This site on a CBS domain protein from Heliobacteriaceae poses a mixed chemical problem. Aromatic and aliphatic side chains lie among charged groups and loop backbone, so a binder has to cover the greasy surface while leaving polar atoms with water or a partner. The binder here is a nanobody of 120 residues. All structures are predicted, and every outcome comes from comparing computed interfaces, with nothing measured.

Target sequence: MIVRDKMVTPVITTGIFTPIRDALRMMTEKNIRRLPVIDDKERLVGIVAFHDIDKAMRSPGVIPLTPVEWVMTKNPVYVEATMPLADSVRMMRRYKVSCLPVVAGEKVVGILSVSDILQLCADLLEAGQ

Starting nanobody: QLQLVESGGGLVQPGGSLRLSCEASGFTYTDHNDGWYRQAPGKQRELVAYINSDGRTGYADSVKGRFTISRDNAKNTVYLQMNSLRPEDTAIYYCAKFVIYTSSDYEIYWGKGTPVTVSS

Modelled complex:
């Protein structure tokens, strides 16, 4: 079982100049908690979380037109789509992250979250009942 | 203790040019981004241009090709060269410094603003 088997695809991403207000709106509308951030060549450059944007928008001095590049986590931990799924779970635990952008070559192709792993765990537990 | 002082604003005719300056003092961290924002009467403040710690720049579509942001680290000064000015560029211009303390801890500091009026 590899990451591609359980990742969410297609993945919703955003650009570096995107205002944090627009990113927050997109996350709310799509019911997603993380957005991979890509450059103009569609390469992964960061990841931004809903709660970080929401906190930033409530902070004094930060305005809704602040670009996501300024509040994103730069150089996020990511995995290859062909990585064994167990290794990706170990990476989540090692780096204390709840989601991993998934790449194939230089492009973002998906996202793998703890929710996806929990769903797999639930399916396995039900099958082994 | 971090202070930002803008200068270079004023009254200019359409098609004219201005160069805004933002001098920083009391700065203690090197990982930061600089930006120019503007606020026209009755409108929300908007990002005009930014320059990141690695030197990468970004511009609002409304100013691309007309405005240029630059930085002189030796003088702790950020500039906004504004060419081909239009009446819709009339606003109070604010510099901002986005200081990054850790990967998840940051602050924004604002200048007092410098008014720019573009009218015939």
């Amino acid at each position: 079982m590899i990451v591609r088997d359980k990742m969410v695809t297609p993945v919703i991403t955003t650009g570096i100049f995107t205002p944090i207000r627009d990113a927050l709106r997109m996350m709310t509308e799509k019911n997603i908690r993380r957005l991979p951030v890509i450059d103009d060549k569609e390469r992964l450059v960061g990841i931004v979380a809903f709660h970080d944007i929401d906190k930033a928008m409530r902070s004094p001095g930060v305005i809704p037109l602040t670009p996501v590049e300024w509040v994103m986590t730069k150089n996020p931990v990511y995995v290859e789509a062909t990585m064994p799924l167990a290794d990706s779970v170990r990476m989540m635990r090692r780096y204390k992250v709840s989601c991993l952008p998934v790449v194939a070559g230089e492009k973002v192709v998906g996202i793998l979250s703890v929710s996806d792993i929990l769903q797999l765990c639930a399916d396995l537990l039900e099958a082994g009942q | 203790q971090l202070q930002l002082v803008e200068s270079g604003g004023g009254l200019v005719q359409p098609g004219g040019s201005l160069r805004l300056s933002c001098e920083a003092s009391g700065f203690t961290y090197t990982d930061h981004n600089d930006g120019w924002y503007r606020q026209a009467p009755g409108k929300q403040r908007e990002l005009v241009a930014y320059i990141n710690s690695d030197g990468r720049t970004g511009y609002a579509d409304s100013v691309k090709g007309r405005f240029t942001i630059s930085r002189d680290n030796a003088k702790n000064t950020v500039y906004l060269q504004m060419n081909s000015l239009r009446p819709e560029d009339t606003a109070i211009y604010y510099c901002a410094k986005f200081v990054i303390y850790t990967s998840s801890d940051y602050e924004i500091y604002w200048g007092k603003g410098t008014p720019v009026t573009v009218s015939s």

Numbering runs sequentially along each chain, with no antibody scheme. In the starting model, binder Asn33, Tyr50 and Phe98 surround target Trp70, while binder Tyr50, Asn52 and Arg56 make polar contacts with target Glu69. The binder's CDR3 loop lies against target Ala56, Gly61, Val62 and Val71, and its framework against target Phe17, Ile63 and Pro67. Each trial changes the current lead, the best design so far, which at first is the starting nanobody.

## Trial 1: Position 33

What is the expected binding outcome of Asn33Phe? Probably diminished binding. Binder Asn33, in CDR1, rests against target Trp70, and with phenylalanine there the nanobody cannot be placed reliably. A large ring may be too bulky for the space the small amide occupies.

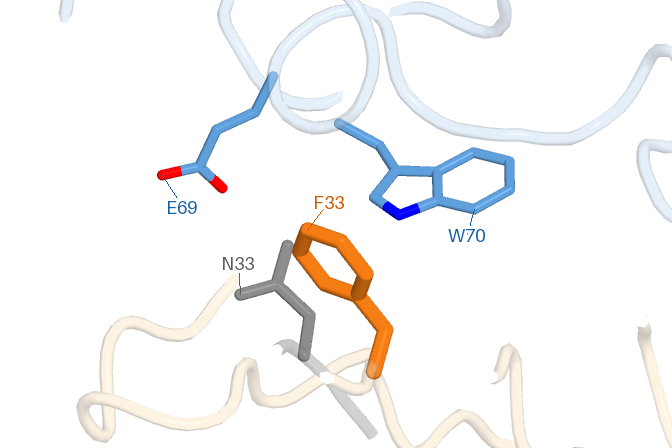
Asn33Phe near target Glu69 and Trp70, with the old side chain gray, the new one orange and target residues blue. These views use one predicted model apiece and draw its polar contacts as dashes; the description keeps to bonds found in a majority of the models.

## Trial 2: Positions 54, 98 and 108

Does Asp54Tyr + Phe98Asn + Ile108Phe make the nanobody bind better? No, it is predicted to bind worse. Binder Asp54 has no stable contact, Phe98 meets target Trp70, and binder Ile108 covers target Gly61 and Val62. The variant's pose is uncertain. Replacing a nonpolar neighbor of the tryptophan with an amide could hurt, but the changes cannot be separated.

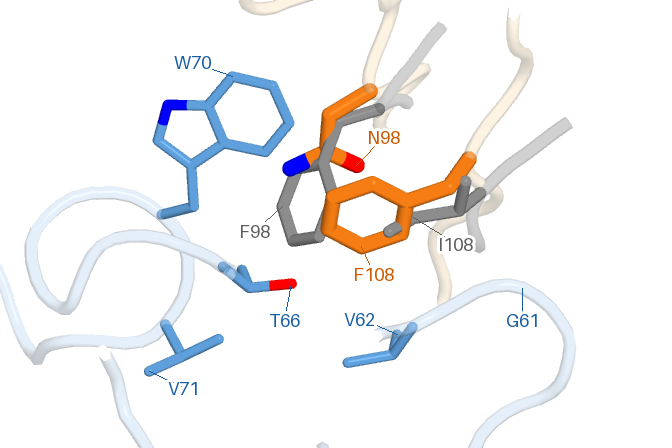
Ile108Phe and Phe98Asn near target Gly61, Val62 and Trp70.

## Trial 3: Positions 33 and 35

Does Asn33Ser + Gly35Tyr improve complementarity at the interface? No, predicted binding worsens. Binder Asn33 contacts target Trp70, which binder Gly35 only grazes, and the variant finds no dependable pose. Glycine has no side chain, so there may be no room for a tyrosine.

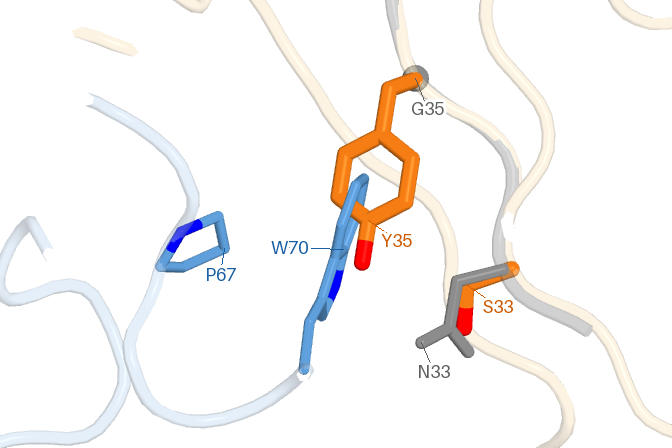
Gly35Tyr and Asn33Ser, laid onto the earlier pose, near target Pro67 and Trp70.

## Trial 4: Positions 50, 58 and 106

What should we expect from Tyr50Ile + Gly58Tyr + Tyr106Phe? Weaker predicted binding. Binder Tyr50 lies against target Phe17, Pro67 and Trp70 and hydrogen-bonds to Glu69. Binder Gly58 brushes target Phe17, and binder Tyr106 meets target Ala56 and Val71. The changes remove hydroxyls and add bulk at a glycine, but without a trustworthy pose the cause stays open.

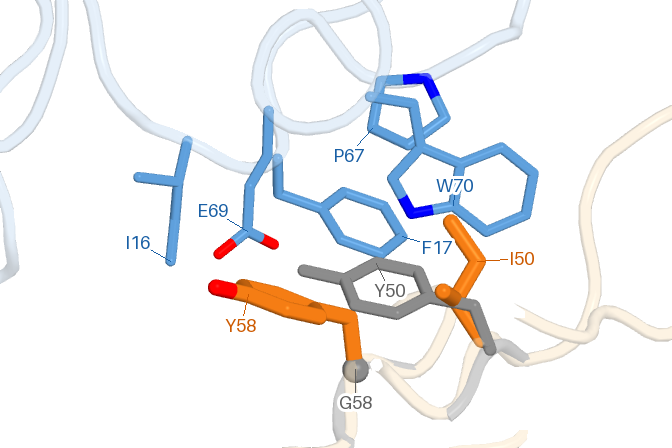
Tyr50Ile and Gly58Tyr, laid onto the earlier pose, near target Phe17, Glu69 and Trp70.

## Trial 5: Position 33

Does Asn33Tyr help the nanobody bind? No, computed binding falls. The starting residue contacts target Trp70, whereas the variant has no well-defined placement. Tyrosine fares like phenylalanine despite its hydroxyl, which suggests that ring size is the difficulty.

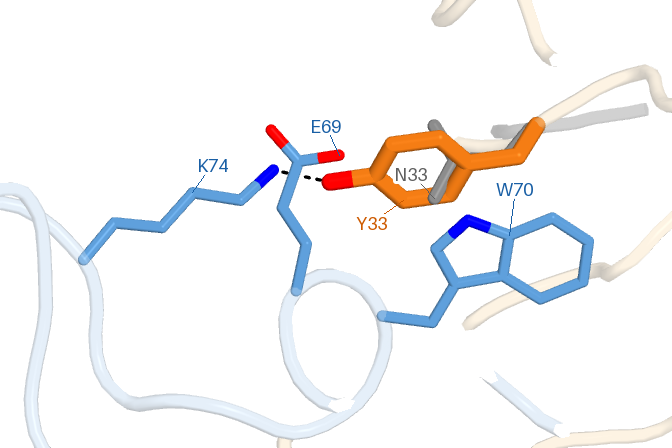
Asn33Tyr near target Glu69, Trp70 and Lys74.

## Trial 6: Positions 100 and 108

Does Ile100Tyr + Ile108Tyr improve the fit? Yes, predicted binding improves greatly, and this becomes the current lead. Binder Ile100 has no lasting contact, but Tyr100 hydrogen-bonds to the backbone of target Trp70. Binder Tyr108 gives up target Gly61, keeps Val62 and adds Ile63, Thr66 and Trp70, with a hydrogen bond to Thr66. Tyrosine offers longer reach and a polar tip, which plausibly helps at either CDR3 position.

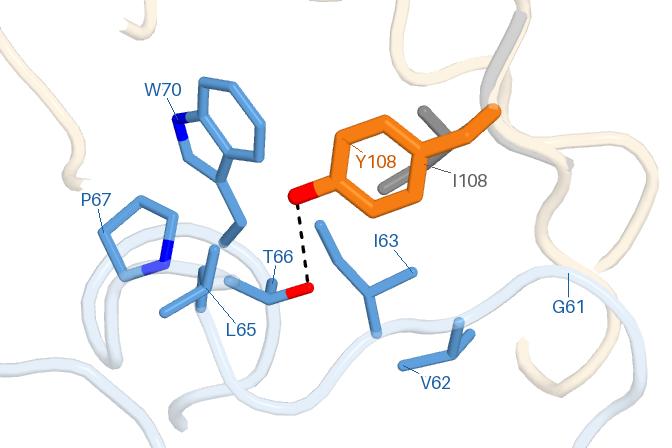
Ile108Tyr, with the old binder laid onto the new pose, near target Val62, Ile63, Thr66 and Trp70.

## Trial 7: Positions 34, 50 and 98

What is the expected outcome of Asp34Glu + Tyr50Lys + Phe98Tyr? Probably diminished binding. Binder residue 34 still only skims target Trp70. Binder Lys50 keeps the tyrosine's packing partners and forms a salt bridge with target Glu69, but binder Arg56 loses its own, so the two cations may compete. Binder Tyr98 keeps target Trp70 but loses Thr66. Elsewhere, binder Tyr37 and Tyr106 part from target Ile63 and Ala56, respectively.

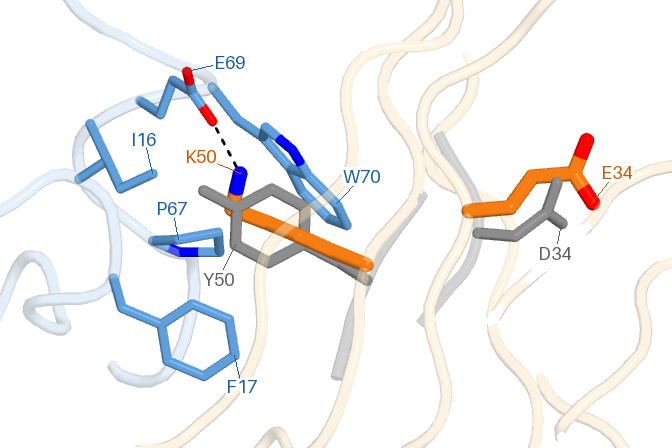
Tyr50Lys and Asp34Glu near target Phe17, Glu69 and Trp70.

## Trial 8: Positions 34, 50 and 106

Does Asp34Glu + Tyr50Ile + Tyr106Phe make a better binder? No, it is predicted to bind far worse. Binder residue 34 stays marginal, and Ile50 keeps its packing but cannot hydrogen-bond to target Glu69. Binder Phe106 trades target Val71 for Ser59. Despite some new packing elsewhere, binder Gln44, Arg45 and Asn52 lose their respective links to target Arg21, Leu65 and Trp70. The lost hydrogen bonds may explain part of the drop.

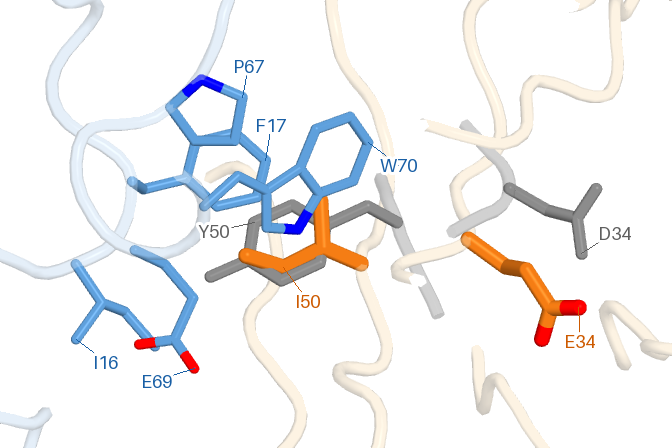
Tyr50Ile and Asp34Glu near target Phe17, Glu69 and Trp70.

## Trial 9: Positions 98 and 106

Does Phe98Leu + Tyr106Arg improve complementarity? No, modelled binding worsens sharply. In the current lead, binder Phe98 touches target Thr66 and Trp70, and binder Tyr106 covers target Ala56, Val62 and Val71. The variant cannot be positioned with confidence. A charged arginine probably suits that nonpolar patch poorly, though the leucine may contribute.

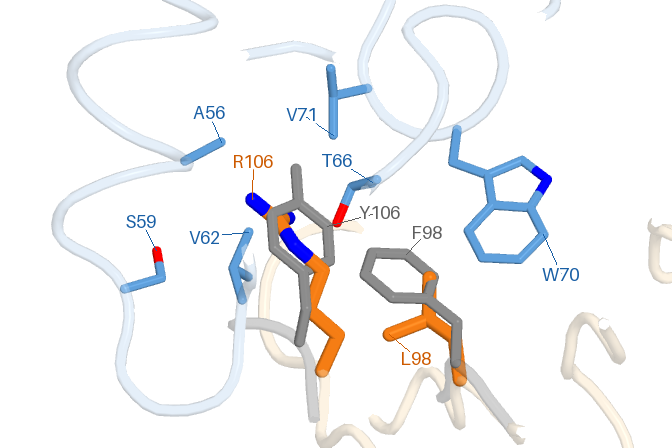
Tyr106Arg and Phe98Leu, laid onto the earlier pose, near target Ala56, Val62, Trp70 and Val71.

## Trial 10: Position 98

What is the expected outcome of Phe98Leu alone? Probably weaker binding. Binder Leu98 still meets target Trp70 but no longer reaches Thr66. In this setting, the smaller side chain seems to fill the space less well than the ring.

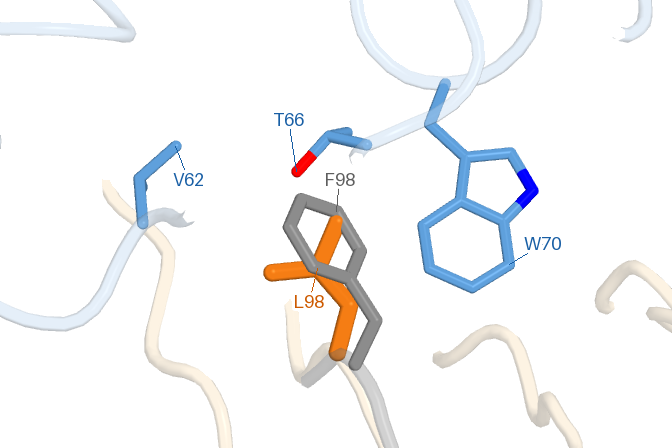
Phe98Leu near target Val62, Thr66 and Trp70.

## Trial 11: Positions 50, 98 and 108

Does Tyr50Ser + Phe98Leu + Tyr108Leu make the nanobody bind better? Yes, predicted binding goes up, and all three changes enter the current lead. Binder Ser50 and Leu98 retain only target Trp70 as a partner. Binder Leu108 gives up target Ile63 and Thr66, lies against Gly61, Val62 and Trp70, and makes a backbone-to-backbone hydrogen bond with target Pro60.

Elsewhere, binder Tyr37 gains a hydrogen bond to the backbone of target Leu65, and binder Ser53 gains one to target Lys74. Binder Asn52 exchanges its bond to target Trp70 for packing against Glu69, and binder Arg45 leaves target Leu65. Smaller side chains may let the surfaces settle differently. Since Phe98Leu is unfavorable alone, its companions apparently offset or alter its effect.

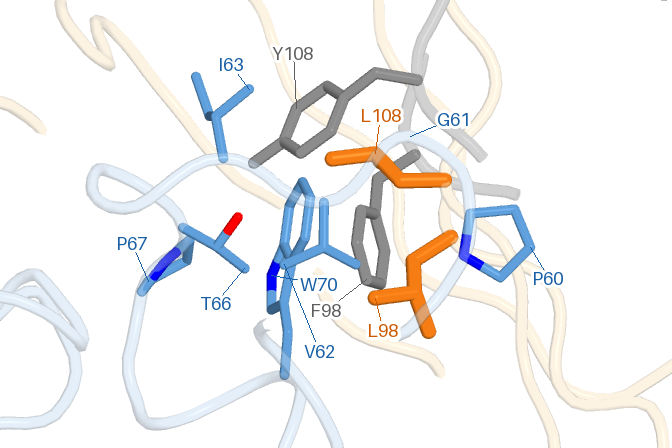
Tyr108Leu and Phe98Leu near target Pro60, Gly61, Val62 and Trp70.

## Trial 12: Position 108

Does Leu108Thr improve the fit? No, predicted binding is much worse. Binder Thr108 keeps the backbone bond to target Pro60 and the contacts with Gly61 and Val62, but loses Trp70. The shorter, more polar side chain probably leaves part of the indole uncovered.

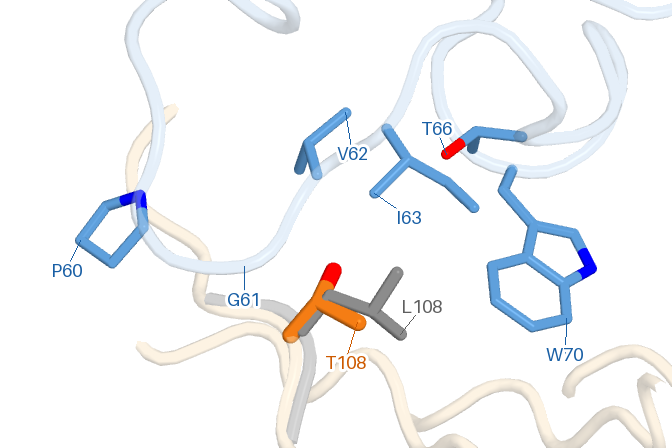
Leu108Thr near target Pro60, Val62 and Trp70.

## Trial 13: Positions 50 and 108

What should we expect from Ser50Tyr + Leu108Glu? Greatly diminished binding is predicted. Binder Ser50 and Leu108 both touch target Trp70, and the variant has no reliable pose. Burying a carboxylate beside target Val62 and Trp70 would be costly, although the restored tyrosine may also interfere.

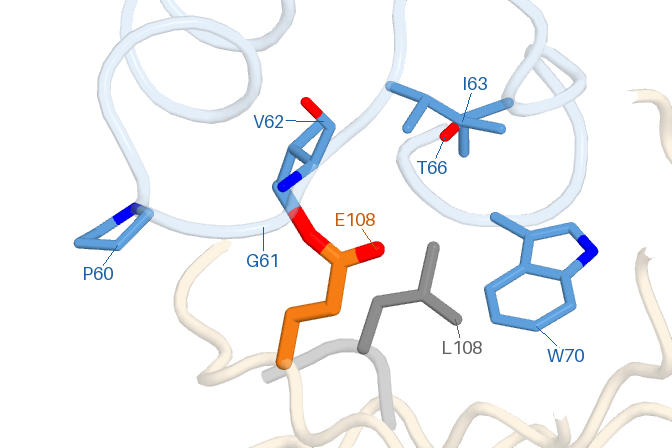
Leu108Glu near target Pro60, Val62 and Trp70.

## Trial 14: Position 56

Does Arg56Glu strengthen binding? No, computed binding falls steeply. Binder Arg56, in CDR2, lies along target Ile16 and Val45 and forms a salt bridge with Glu69. The variant's placement is unresolved, but reversing the charge likely turns that attraction into repulsion and sacrifices the long side chain's packing.

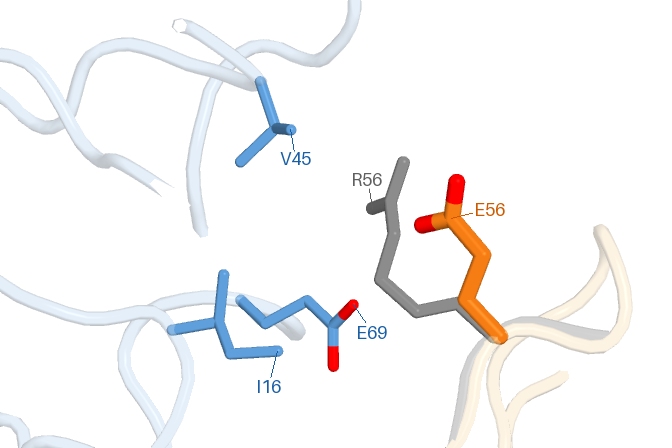
Arg56Glu, laid onto the earlier pose, near target Ile16, Val45 and Glu69.

## Trial 15: Positions 100, 106 and 108

Does Tyr100Val + Tyr106Val + Leu108Ile improve complementarity? No, predicted binding worsens. Binder Val100 loses the hydrogen bond to the backbone of target Trp70. Binder Tyr106 covers target Lys55, Ala56, Ser59 and Val71 and bonds to the Ala56 backbone, whereas valine only grazes target Ser59, Pro60 and Val62. Binder Ile108 keeps leucine's contacts, so the missing tyrosines are the likelier cause. Binder Tyr37 also loses its bond to target Leu65, and gains such as a salt bridge from binder Asp105 to target Lys55 do not compensate.

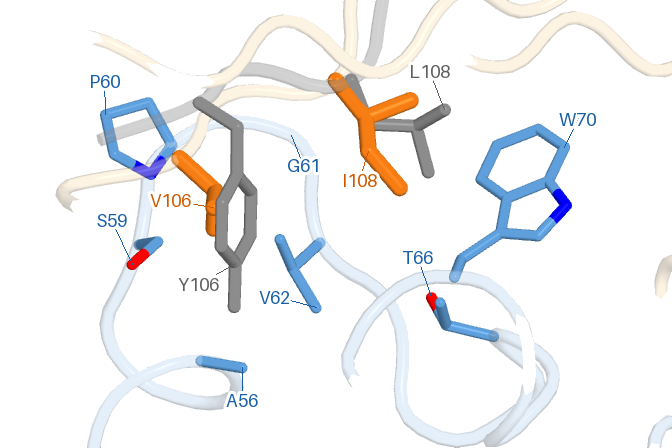
Leu108Ile and Tyr106Val near target Ala56, Ser59, Val62 and Trp70.

## Trial 16: Positions 50 and 108

What is the expected binding outcome of Ser50Tyr + Leu108Phe? Probably a large loss. Binder Tyr50 regains target Phe17, Pro67 and Glu69, including the hydrogen bond. Binder Phe108 keeps leucine's packing partners but loses the backbone bond to target Pro60. Hydrogen bonds from binder Ser53 to target Lys74 and from binder Trp110 to target Gly61 also disappear. The two rings may hold the surfaces out of register.

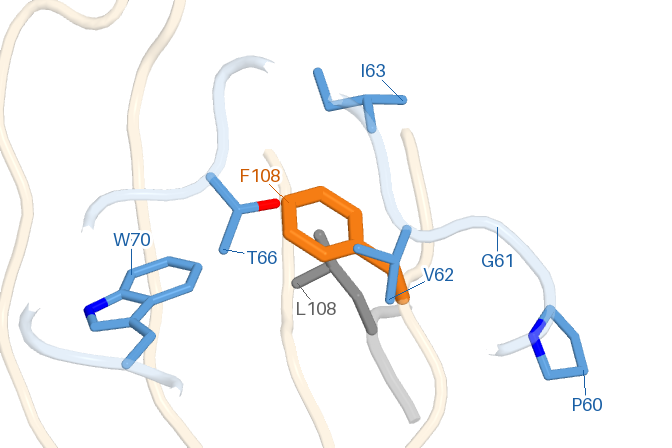
Leu108Phe near target Pro60, Gly61, Val62 and Trp70.

## Trial 17: Position 107

Does Glu107Ile make the nanobody bind better? Yes, predicted binding rises, and the change joins the current lead. Both the old and new CDR3 residues rest against target Pro60, so the contacts alone do not explain the gain. A hydrocarbon side chain may simply suit the proline ring better than a charged one.

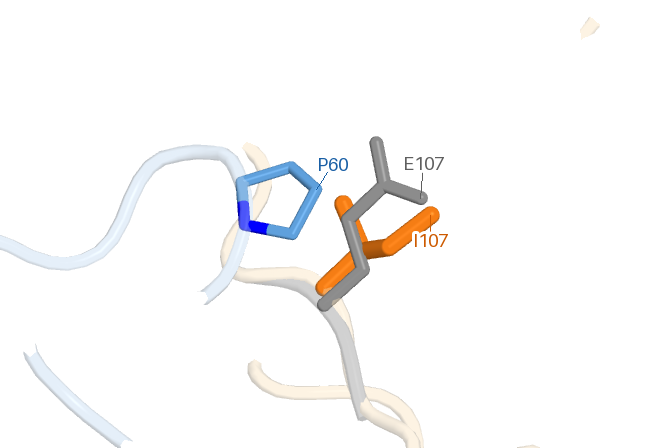
Glu107Ile beside target Pro60.

## Trial 18: Positions 33 and 35

Does Asn33Met + Gly35Glu improve the fit? No, modelled binding is far worse. Binder Asn33 leans on target Trp70, with binder Gly35 just within reach, and the variant has no convincing pose. Added bulk or a buried charge beside the indole could be responsible.

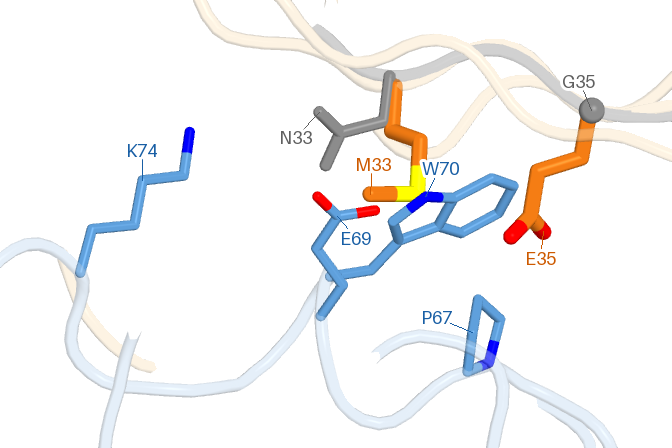
Asn33Met and Gly35Glu, laid onto the earlier pose, near target Pro67, Glu69 and Trp70.

## What this target wants

The best design overall comes from trial 17 and is predicted to bind far better than the start, with a confidently modelled interface. Relative to the starting nanobody, it carries Tyr50Ser + Phe98Leu + Ile100Tyr + Glu107Ile + Ile108Leu.

Final nanobody: QLQLVESGGGLVQPGGSLRLSCEASGFTYTDHNDGWYRQAPGKQRELVASINSDGRTGYADSVKGRFTISRDNAKNTVYLQMNSLRPEDTAIYYCAKLVYYTSSDYILYWGKGTPVTVSS

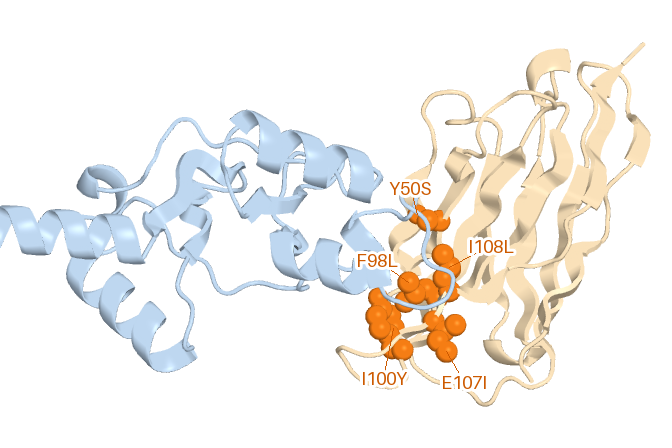
The final complex, with the target pale blue, the binder pale orange and side chains that differ from the start as orange spheres.

The predictions favor a close fit around target Trp70, supplied by binder Asn33, Ser50, Leu98 and Leu108, with Tyr100 hydrogen-bonding to the tryptophan's backbone. Binder positions 50, 98 and 108 are best treated as a set, since serine and two leucines are favored together although leucine at 98 alone is not. Within that set, position 108 appears to need a nonpolar side chain that reaches the indole while allowing its own backbone to pair with target Pro60.

Around this core, the models favor a tyrosine at binder position 106 over target Ala56, Val62 and Val71, an isoleucine at binder position 107 against target Pro60, and the positive charge of binder Arg56 opposite target Glu69. The framework contributes too, with binder Tyr37 and Trp110 meeting target Ile63 and nearby backbone, and binder Leu47 covering target Phe17 and Pro67.

The clearest things to avoid in the binder are aromatic rings at 33, a negative charge at 56 and a short polar residue at 108. Variants with large residues at 35, arginine or valine at 106, or glutamate or phenylalanine at 108 are also predicted to bind worse, though those changes appear only in combination with others.